Researcher: The target is a DUF1311 domain-containing protein from Cupriavidus, possibly a single domain of it: MIVKHAAALAVLAGACQFANAADCMEQAVTTVQMQSCAQETFDAANAEYAQQYRKLTKVLNARERQQLNASQKSFLEYQRRACELETGRTSGGSIAGVAVQLCQARLTQWRTAELKRLTDCQEGDVSCRRP

The starting design is a 94-residue minibinder: MQIFPFKFVYDGKEVYVKLEVEQTDGKDDDGNPVRALTVKKVDVYRDDDDDDDDDEEDQQDLMDYTEEMIKQMAQAYGLTAIEIPKIKLYKKKK

Predicted complex (target, then binder):
Amino acid sequence: MIVKHAAALAVLAGACQFANAADCMEQAVTTVQMQSCAQETFDAANAEYAQQYRKLTKVLNARERQQLNASQKSFLEYQRRACELETGRTSGGSIAGVAVQLCQARLTQWRTAELKRLTDCQEGDVSCRRP
Amino acid sequence: MQIFPFKFVYDGKEVYVKLEVEQTDGKDDDGNPVRALTVKKVDVYRDDDDDDDDDEEDQQDLMDYTEEMIKQMAQAYGLTAIEIPKIKLYKKKK
């Protein structure tokens, strides 16, 4: 995960008082603002994933961690291809990068929720692993 | 020459990546000029607090995973990394 400094984007964090912190894109009016908001969203999703990954690996044994890592590699391949399809782009465009980053962030957020469910498994739940 | 650093967690440990990127001139399939940001060098540093014994399968798994992370970041930043150059793995000193 790239954890860049959050400092200058605090202006967009003011929009976080709404129920949805991702609303910074709704308030963005310039290309630079949209790029900054997409980057913040992407960085935040990756940071949240890293936190959940650490929690999950604490309750997995070595074999299960290998399975998680293999599944995550597959997820990254899926994410790359899915976002290529969704955004209709090839690499190389700065404005098109906004859509790609938002797509990647959304899928990473979905993946993080899956890891949270695995971390919070209860005994007897056949759809989840118990630590 | 531009440096794109990033990091991620693998097996509970931090992995740090430095991408050296160079702008190259190119053309798309229609002949339109396009600016490409091409990955020229990749350095990977891993957290040195694991007691690994150079298990080749585990090291290969880490490098394969790192390649997918590089592709994700290339997509996110519009980098044209069609071929990932040879990755050098270093241990990060505490």
């Amino acid at each position: 995960m790239i954890v860049k400094h959050a400092a200058a984007l605090a202006v967009l964090a003011g929009a976080c008082q709404f129920a949805n912190a991702a609303d910074c894109m709704e308030q963005a009016v310039t290309t630079v603002q949209m790029q900054s908001c997409a980057q913040e969203t992407f960085d935040a999703a990756n940071a949240e994933y890293a936190q959940q990954y650490r929690k999950l690996t604490k309750v997995l044994n070595a074999r299960e961690r290998q399975q998680l890592n293999a599944s995550q590699k597959s997820f990254l391949e899926y994410q790359r291809r899915a976002c290529e399809l969704e955004t209709g782009r090839t690499s190389g465009g700065s404005i098109a990068g906004v859509a790609v980053q938002l797509c990647q962030a959304r899928l990473t957020q979905w993946r993080t929720a899956e890891l949270k469910r695995l971390t919070d498994c209860q005994e007897g739940d056949v759809s989840c692993r118990r630590p | 020459m531009q440096i794109f650093p990033f990091k991620f967690v693998y097996d509970g440990k931090e992995v740090y990546v430095k991408l050296e990127v160079e702008q190259t001139d190119g053309k798309d399939d229609d002949g339109n000029p396009v600016r490409a940001l091409t990955v020229k060098k990749v350095d990977v540093y891993r957290d040195d607090d694991d007691d690994d014994d150079d298990d080749e399968e585990d090291q290969q798994d880490l490098m394969d995973y790192t390649e997918e992370m590089i592709k994700q970041m290339a997509q996110a930043y519009g980098l044209t990394a069609i071929e990932i150059p040879k990755i050098k793995l270093y241990k990060k000193k505490k």

Where do they meet?

Modeller: On a mostly helical surface of the target. The binder's first strand and the following loop lie against target Y53, R54 and N69. Its helix runs across target Q72, K73, L76 and R80 toward F42, V100 and Q104. The structures and binding outcomes are all computed predictions, not measurements. Each variant is compared with the reference, the best design so far.

Researcher: What does F8->Y in the binder's first strand do?

Modeller: It ranks worse. Neither ring makes steady contact with the target, so the added hydroxyl presumably acts indirectly. Binder D11 trades its hydrogen bond to target N69 for a salt bridge with R65.

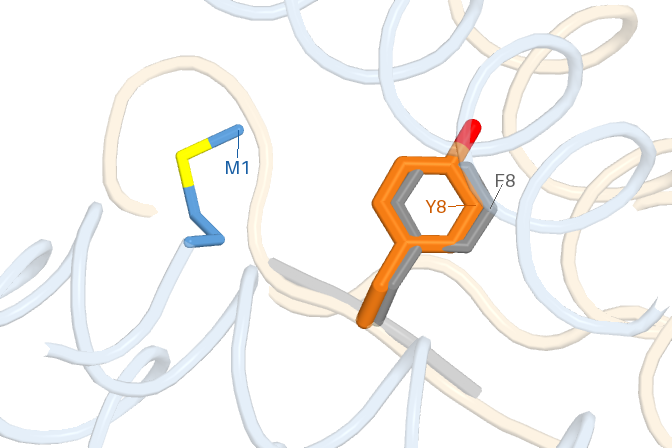
F8->Y near target M1, with the old side chain gray, the new one orange and target residues blue. Here and below, any dashes link polar atoms that lie close in one sampled model; the text follows the consensus of the predictions, so the two can differ.

Researcher: And Y10->L + R35->Y + A76->Y?

Modeller: That ranks far worse, with no reliable placement of the binder. In the reference, Y10 rests against target N69, while A76 touches F42 and bonds to Q101 through its backbone. Tyrosine may be too bulky at 76, but these substitutions, including the one at the noncontacting strand position 35, cannot be separated.

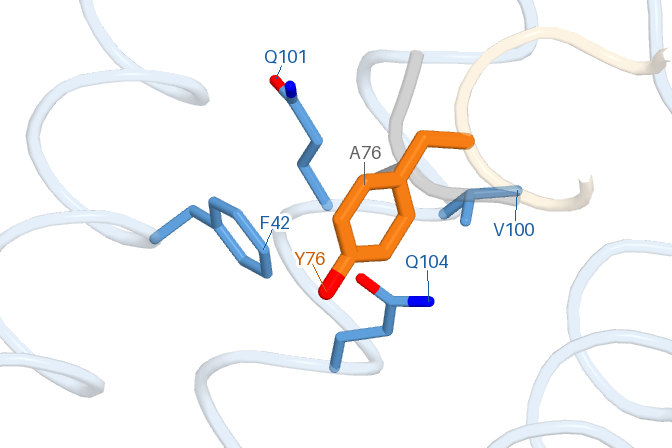
A76->Y, laid onto the earlier pose, with target F42, V100, Q101 and Q104.

Researcher: What about E68->I in the helix + G78->P just beyond it?

Modeller: The predicted effect is strongly negative, and the binding mode becomes uncertain. Isoleucine cannot keep E68's salt bridge with target R80. G78 only grazes target R89, but proline could restrict the backbone at the helix end. Either might be responsible.

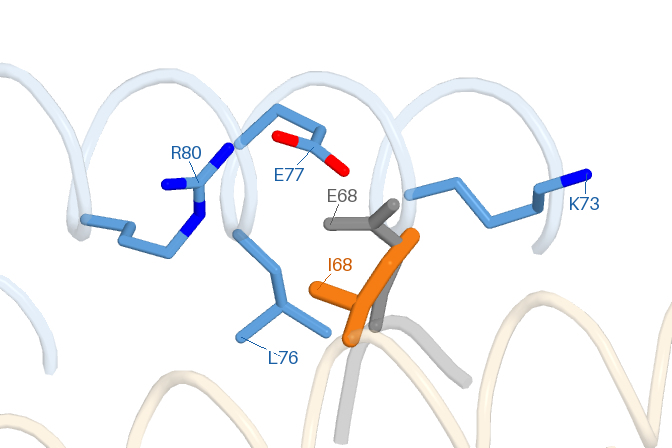
E68->I with target K73, L76, E77 and R80.

Researcher: How does P5->E + F6->M + Q75->N fare?

Modeller: It is predicted to bind far worse, without a dependable pose. Binder Q75 lies against target R80 and V100 and hydrogen-bonds to Q104 and the R80 backbone. Asparagine, a carbon shorter, may not reach. Positions 5 and 6 have no steady target contact, though changing them could disturb the first strand.

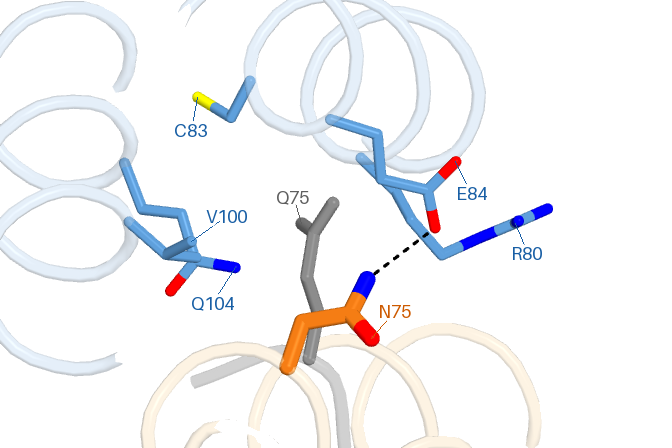
Q75->N with target R80, C83, E84, V100 and Q104.

Researcher: What happens with F8->G + Y77->Q?

Modeller: The variant ranks far worse. Binder Y77 only brushes target Q39, and neither new residue makes steady contact. The pose shifts, costing D11 its backbone bond to target Y53 and M69 its contact with L76, despite some gains elsewhere. Glycine might loosen the strand, although that is not isolated here.

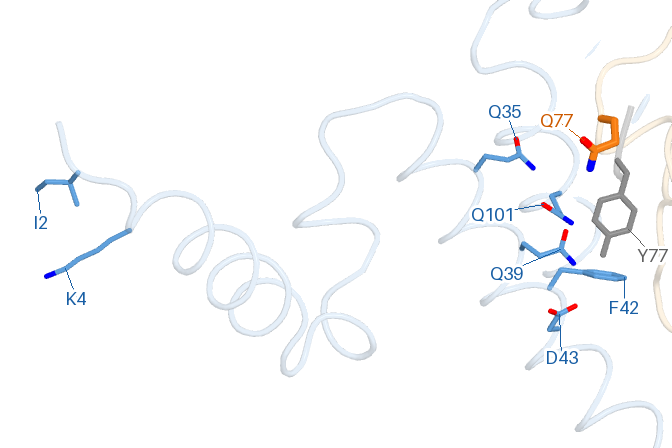
Y77->Q with nearby target residues including Q39, F42 and Q101.

Researcher: And D11->H + Q72->L + Q75->D?

Modeller: Predicted binding is far worse, and no trustworthy pose emerges. All three original residues form hydrogen bonds: loop residue D11 with target Y53 and N69, Q72 with Q79 and Q104, and Q75 with R80 and Q104. Leucine has no polar side chain and aspartate is shorter than glutamine, but the blame cannot be apportioned.

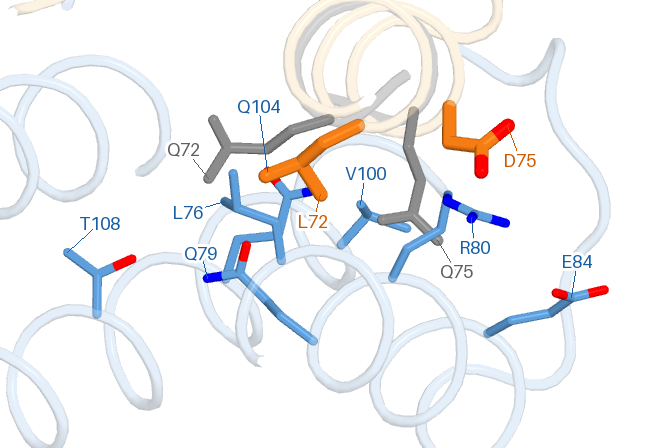
Q72->L + Q75->D, laid onto the earlier pose, with target residues including Q79, R80 and Q104.

Researcher: What about the neighbouring pair Y10->F + D11->K?

Modeller: It ranks far worse, with the binder's position unresolved. Both original residues meet target N69. Phenylalanine drops a hydroxyl, while lysine puts a long, positive side chain near target R65, which could repel it.

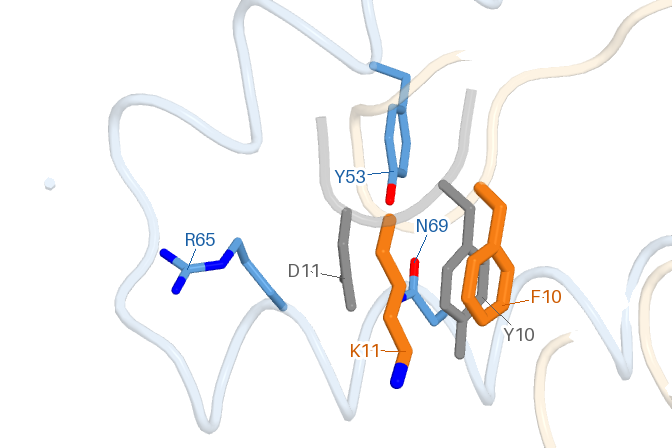
Y10->F + D11->K, laid onto the earlier pose, with target Y53, R65 and N69.

Researcher: What does Q72->G in the binder's helix do?

Modeller: It is predicted to bind better and becomes the reference. The hydrogen bond to target Q79 goes, while the backbone bond to Q104 stays. The contacts alone don't explain the gain. Removing the side chain may let the helix sit more comfortably, outweighing glycine's usual cost to helix stability.

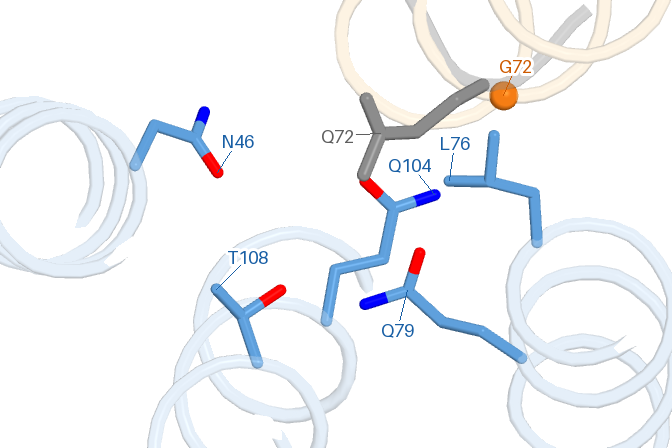
Q72->G with target N46, L76, Q79, Q104 and T108.

Researcher: And Y10->F + D11->E?

Modeller: The predicted effect is strongly negative. F10 still touches target N69 and E11 still bonds to it, but the backbone bond to Y53 disappears. Binder Y65 also loses target K73, and Y77 loses Q39. Charge is preserved, so the loop may need aspartate's shorter length. However, this variant and the lysine one share Y10->F, which could contribute to both outcomes.

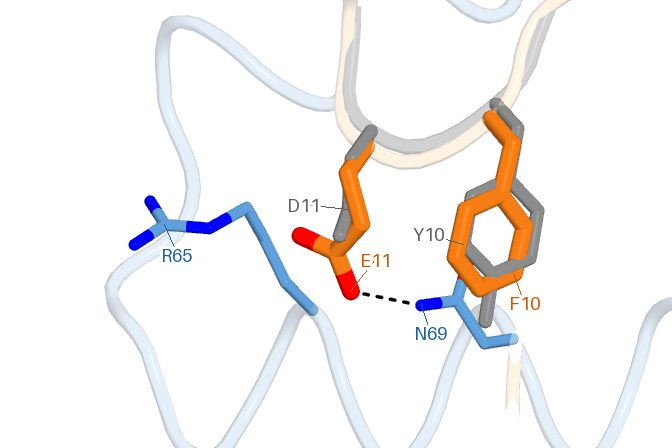
Y10->F + D11->E with target R65 and N69, the old binder laid onto the new pose.

Researcher: How about V9->L in the strand + Y65->F in the helix?

Modeller: This ranks better, and both carry forward. Leucine keeps valine's contacts with target Y53 and R54 and also reaches A50. F65 stays against target Q72, K73 and L76, giving up N69. Binder D11 and G12 gain backbone bonds to target N69 and Y53 respectively, and D61 gains a salt bridge with K73, although a few helix contacts lapse. Better nonpolar packing plausibly settles the loop, but neither substitution can take sole credit.

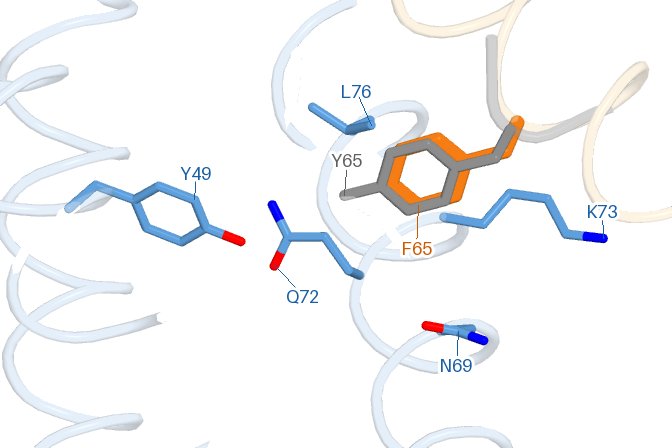
Y65->F with target Y49, N69, Q72, K73 and L76.

Researcher: What comes of E14->D + L37->M in the second and third strands?

Modeller: It ranks about the same, so the reference stays. The shorter aspartate loses E14's salt bridge with target R54, and position 37 remains out of contact. That bridge appears dispensable, perhaps because water competes for exposed charges.

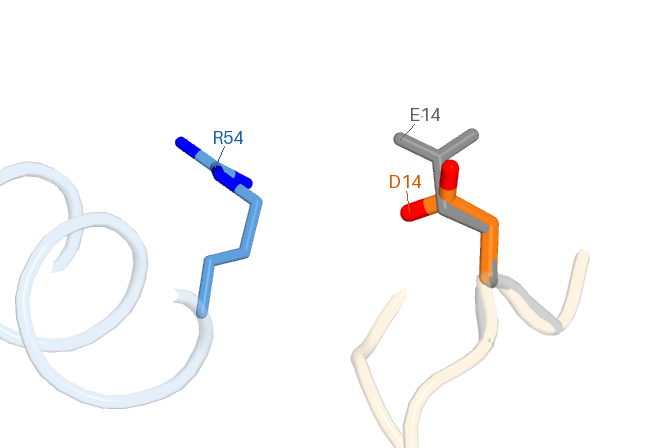
E14->D with target R54.

Researcher: And V17->A + V34->I + A76->G?

Modeller: Predicted binding is better, making this the new reference. Strand positions 17 and 34 have no steady target contact before or after. At 76, alanine's contact with target F42 and backbone bond to Q101 give way to glancing contacts with G97, V100, Q101 and Q104. A smaller residue may suit this spot, but the contacts offer no clear explanation, and the strand substitutions could help internally.

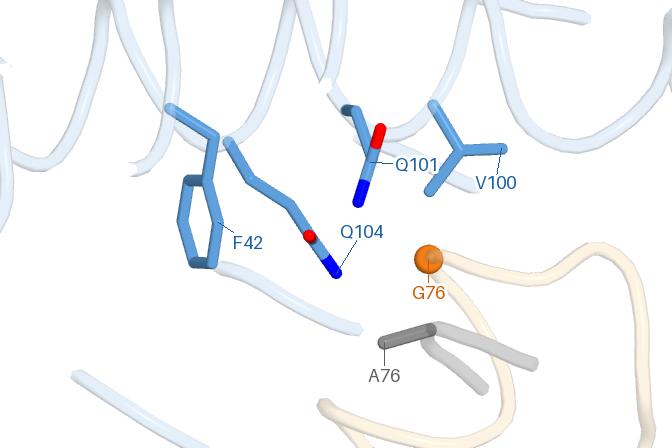
A76->G with target F42, V100, Q101 and Q104.

Researcher: What about D11->L + E68->R?

Modeller: It ranks far worse and adopts a different pose. D11's hydrogen bonds to target Y53 and N69 and its salt bridge with R65 are replaced by leucine resting against N69, Q72 and K73. R68 pairs with target E77, but puts positive charge beside R80, glutamate's former partner. The new contacts apparently cannot replace the old polar network.

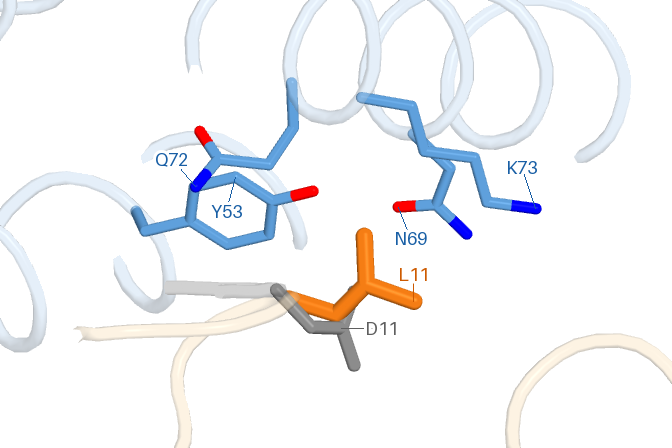
D11->L with target Y53, N69, Q72 and K73, the old binder laid onto the new pose.

Researcher: What does Y77->K at the helix end do?

Modeller: The predicted effect is neutral, and it is not kept. Tyrosine touches target V11, whereas lysine finds no steady partner, suggesting that this contact contributes little.

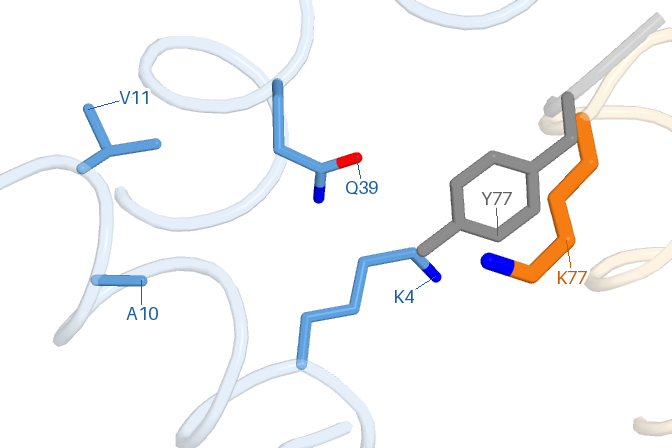
Y77->K with target K4, A10, V11 and Q39.

Researcher: And G12->Y in the binder's loop?

Modeller: It is predicted to bind far worse. Tyrosine keeps the backbone bond to target Y53 and adds contacts with T57 and R65, but neighbouring D11 loses its R65 salt bridge and a hydrogen bond to N69. The ring probably crowds that arrangement, or the turn needs glycine's flexibility. Extra contact does not compensate.

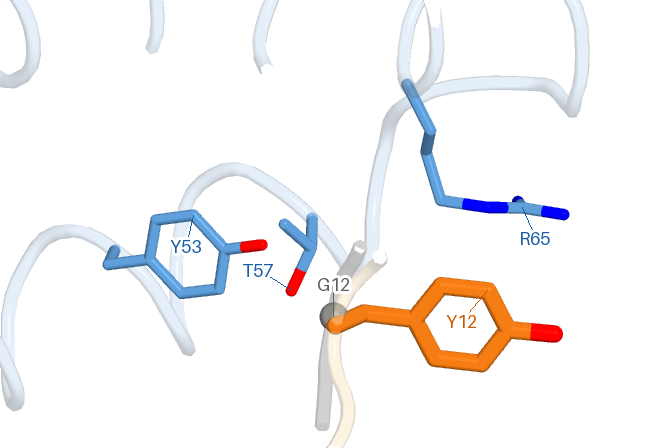
G12->Y with target Y53, T57 and R65.

Researcher: How does P33->E in the third strand fare?

Modeller: Its ranking is essentially unchanged, and the reference stands. Neither residue has a steady target contact, consistent with a position away from the interface.

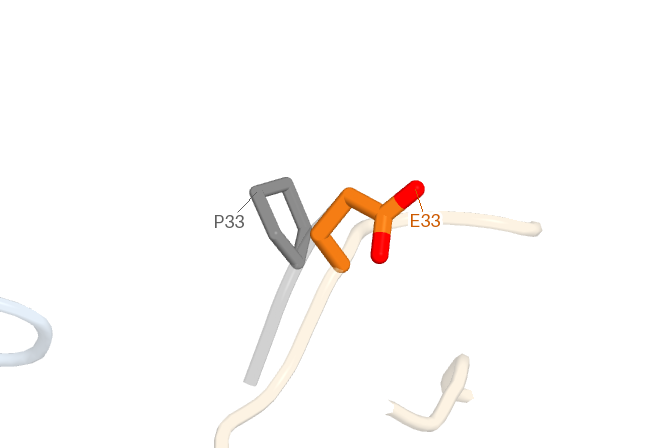
P33->E, with no target residue close enough to be drawn.

Researcher: What about L9->V + V15->S + G72->Q?

Modeller: That ranks far worse. V9 no longer reaches target A50. Q72 regains its bond to Q79 and touches F42, yet the pose shifts, and binder D11 and G12 lose backbone bonds to N69 and Y53 respectively. This fits the earlier gains that these reversals undo, although serine at the noncontacting position 15 might also weaken the second strand.

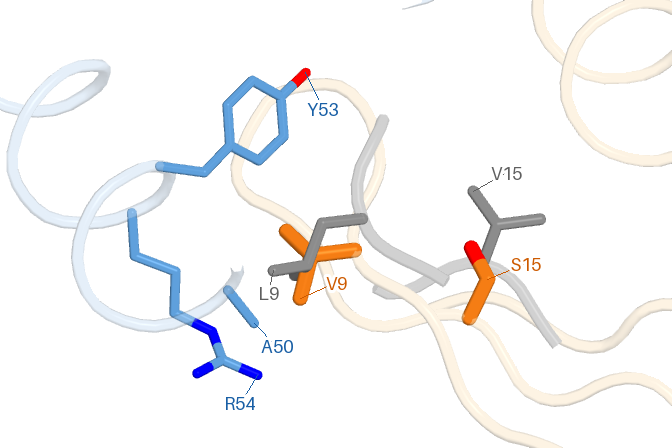
L9->V + V15->S with target A50, Y53 and R54.

Researcher: And D52->T in a loop + D64->N in the helix?

Modeller: The predicted effect is negative. Position 52 makes no steady contact, and either residue at 64 only skims target K73. The pose shifts and D11 loses a hydrogen bond to N69. Removing negative charge could weaken attraction to nearby basic target residues, but the direct contacts leave this unexplained.

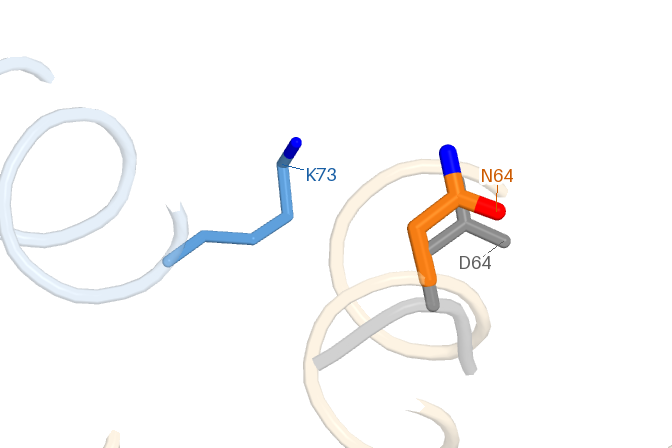
D64->N with target K73.

Researcher: Which design is best overall?

Modeller: The one carrying V9->L + V17->A + V34->I + Y65->F + Q72->G + A76->G. It ranks far better than the start, with a confidently predicted interface: MQIFPFKFLYDGKEVYAKLEVEQTDGKDDDGNPIRALTVKKVDVYRDDDDDDDDDEEDQQDLMDFTEEMIKGMAQGYGLTAIEIPKIKLYKKKK

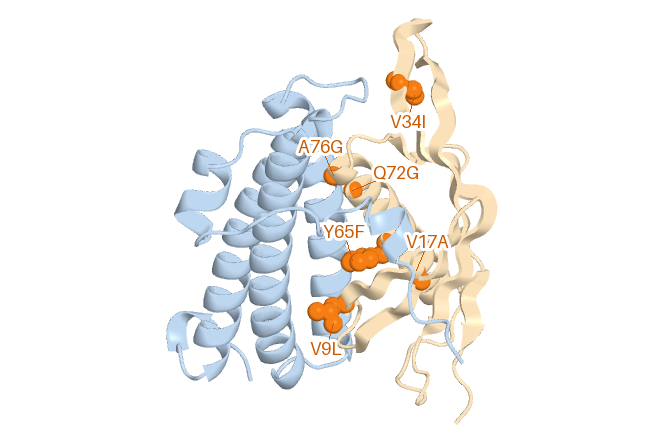
The final complex, with the target pale blue, the binder pale orange and side chains that differ from the start as orange spheres.

Researcher: What does this target want from a binder?

Modeller: The predictions favor a strand and loop held against target A50, Y53, R54, R65 and N69. That means nonpolar leucine at binder position 9, Y10 beside N69, short, acidic D11 for hydrogen bonds and a salt bridge, and glycine at 12.

Along the helix, they favor hydrophobic F65 and M69 against target L76, acidic D61 and E68 facing K73 and R80, and Q75's long amide side chain reaching Q104 and the R80 backbone. Glycine is favored at 72 and, less certainly, at 76. Binder positions 14, 33, 37 and 77 tolerate the substitutions tried.

They argue against bulk at 12, 72 or 76, replacing F8 or D11, shortening Q75, and removing the acid at 68. Only the preferences at 8, 12 and 72 rest on single substitutions, so the others are more tentative.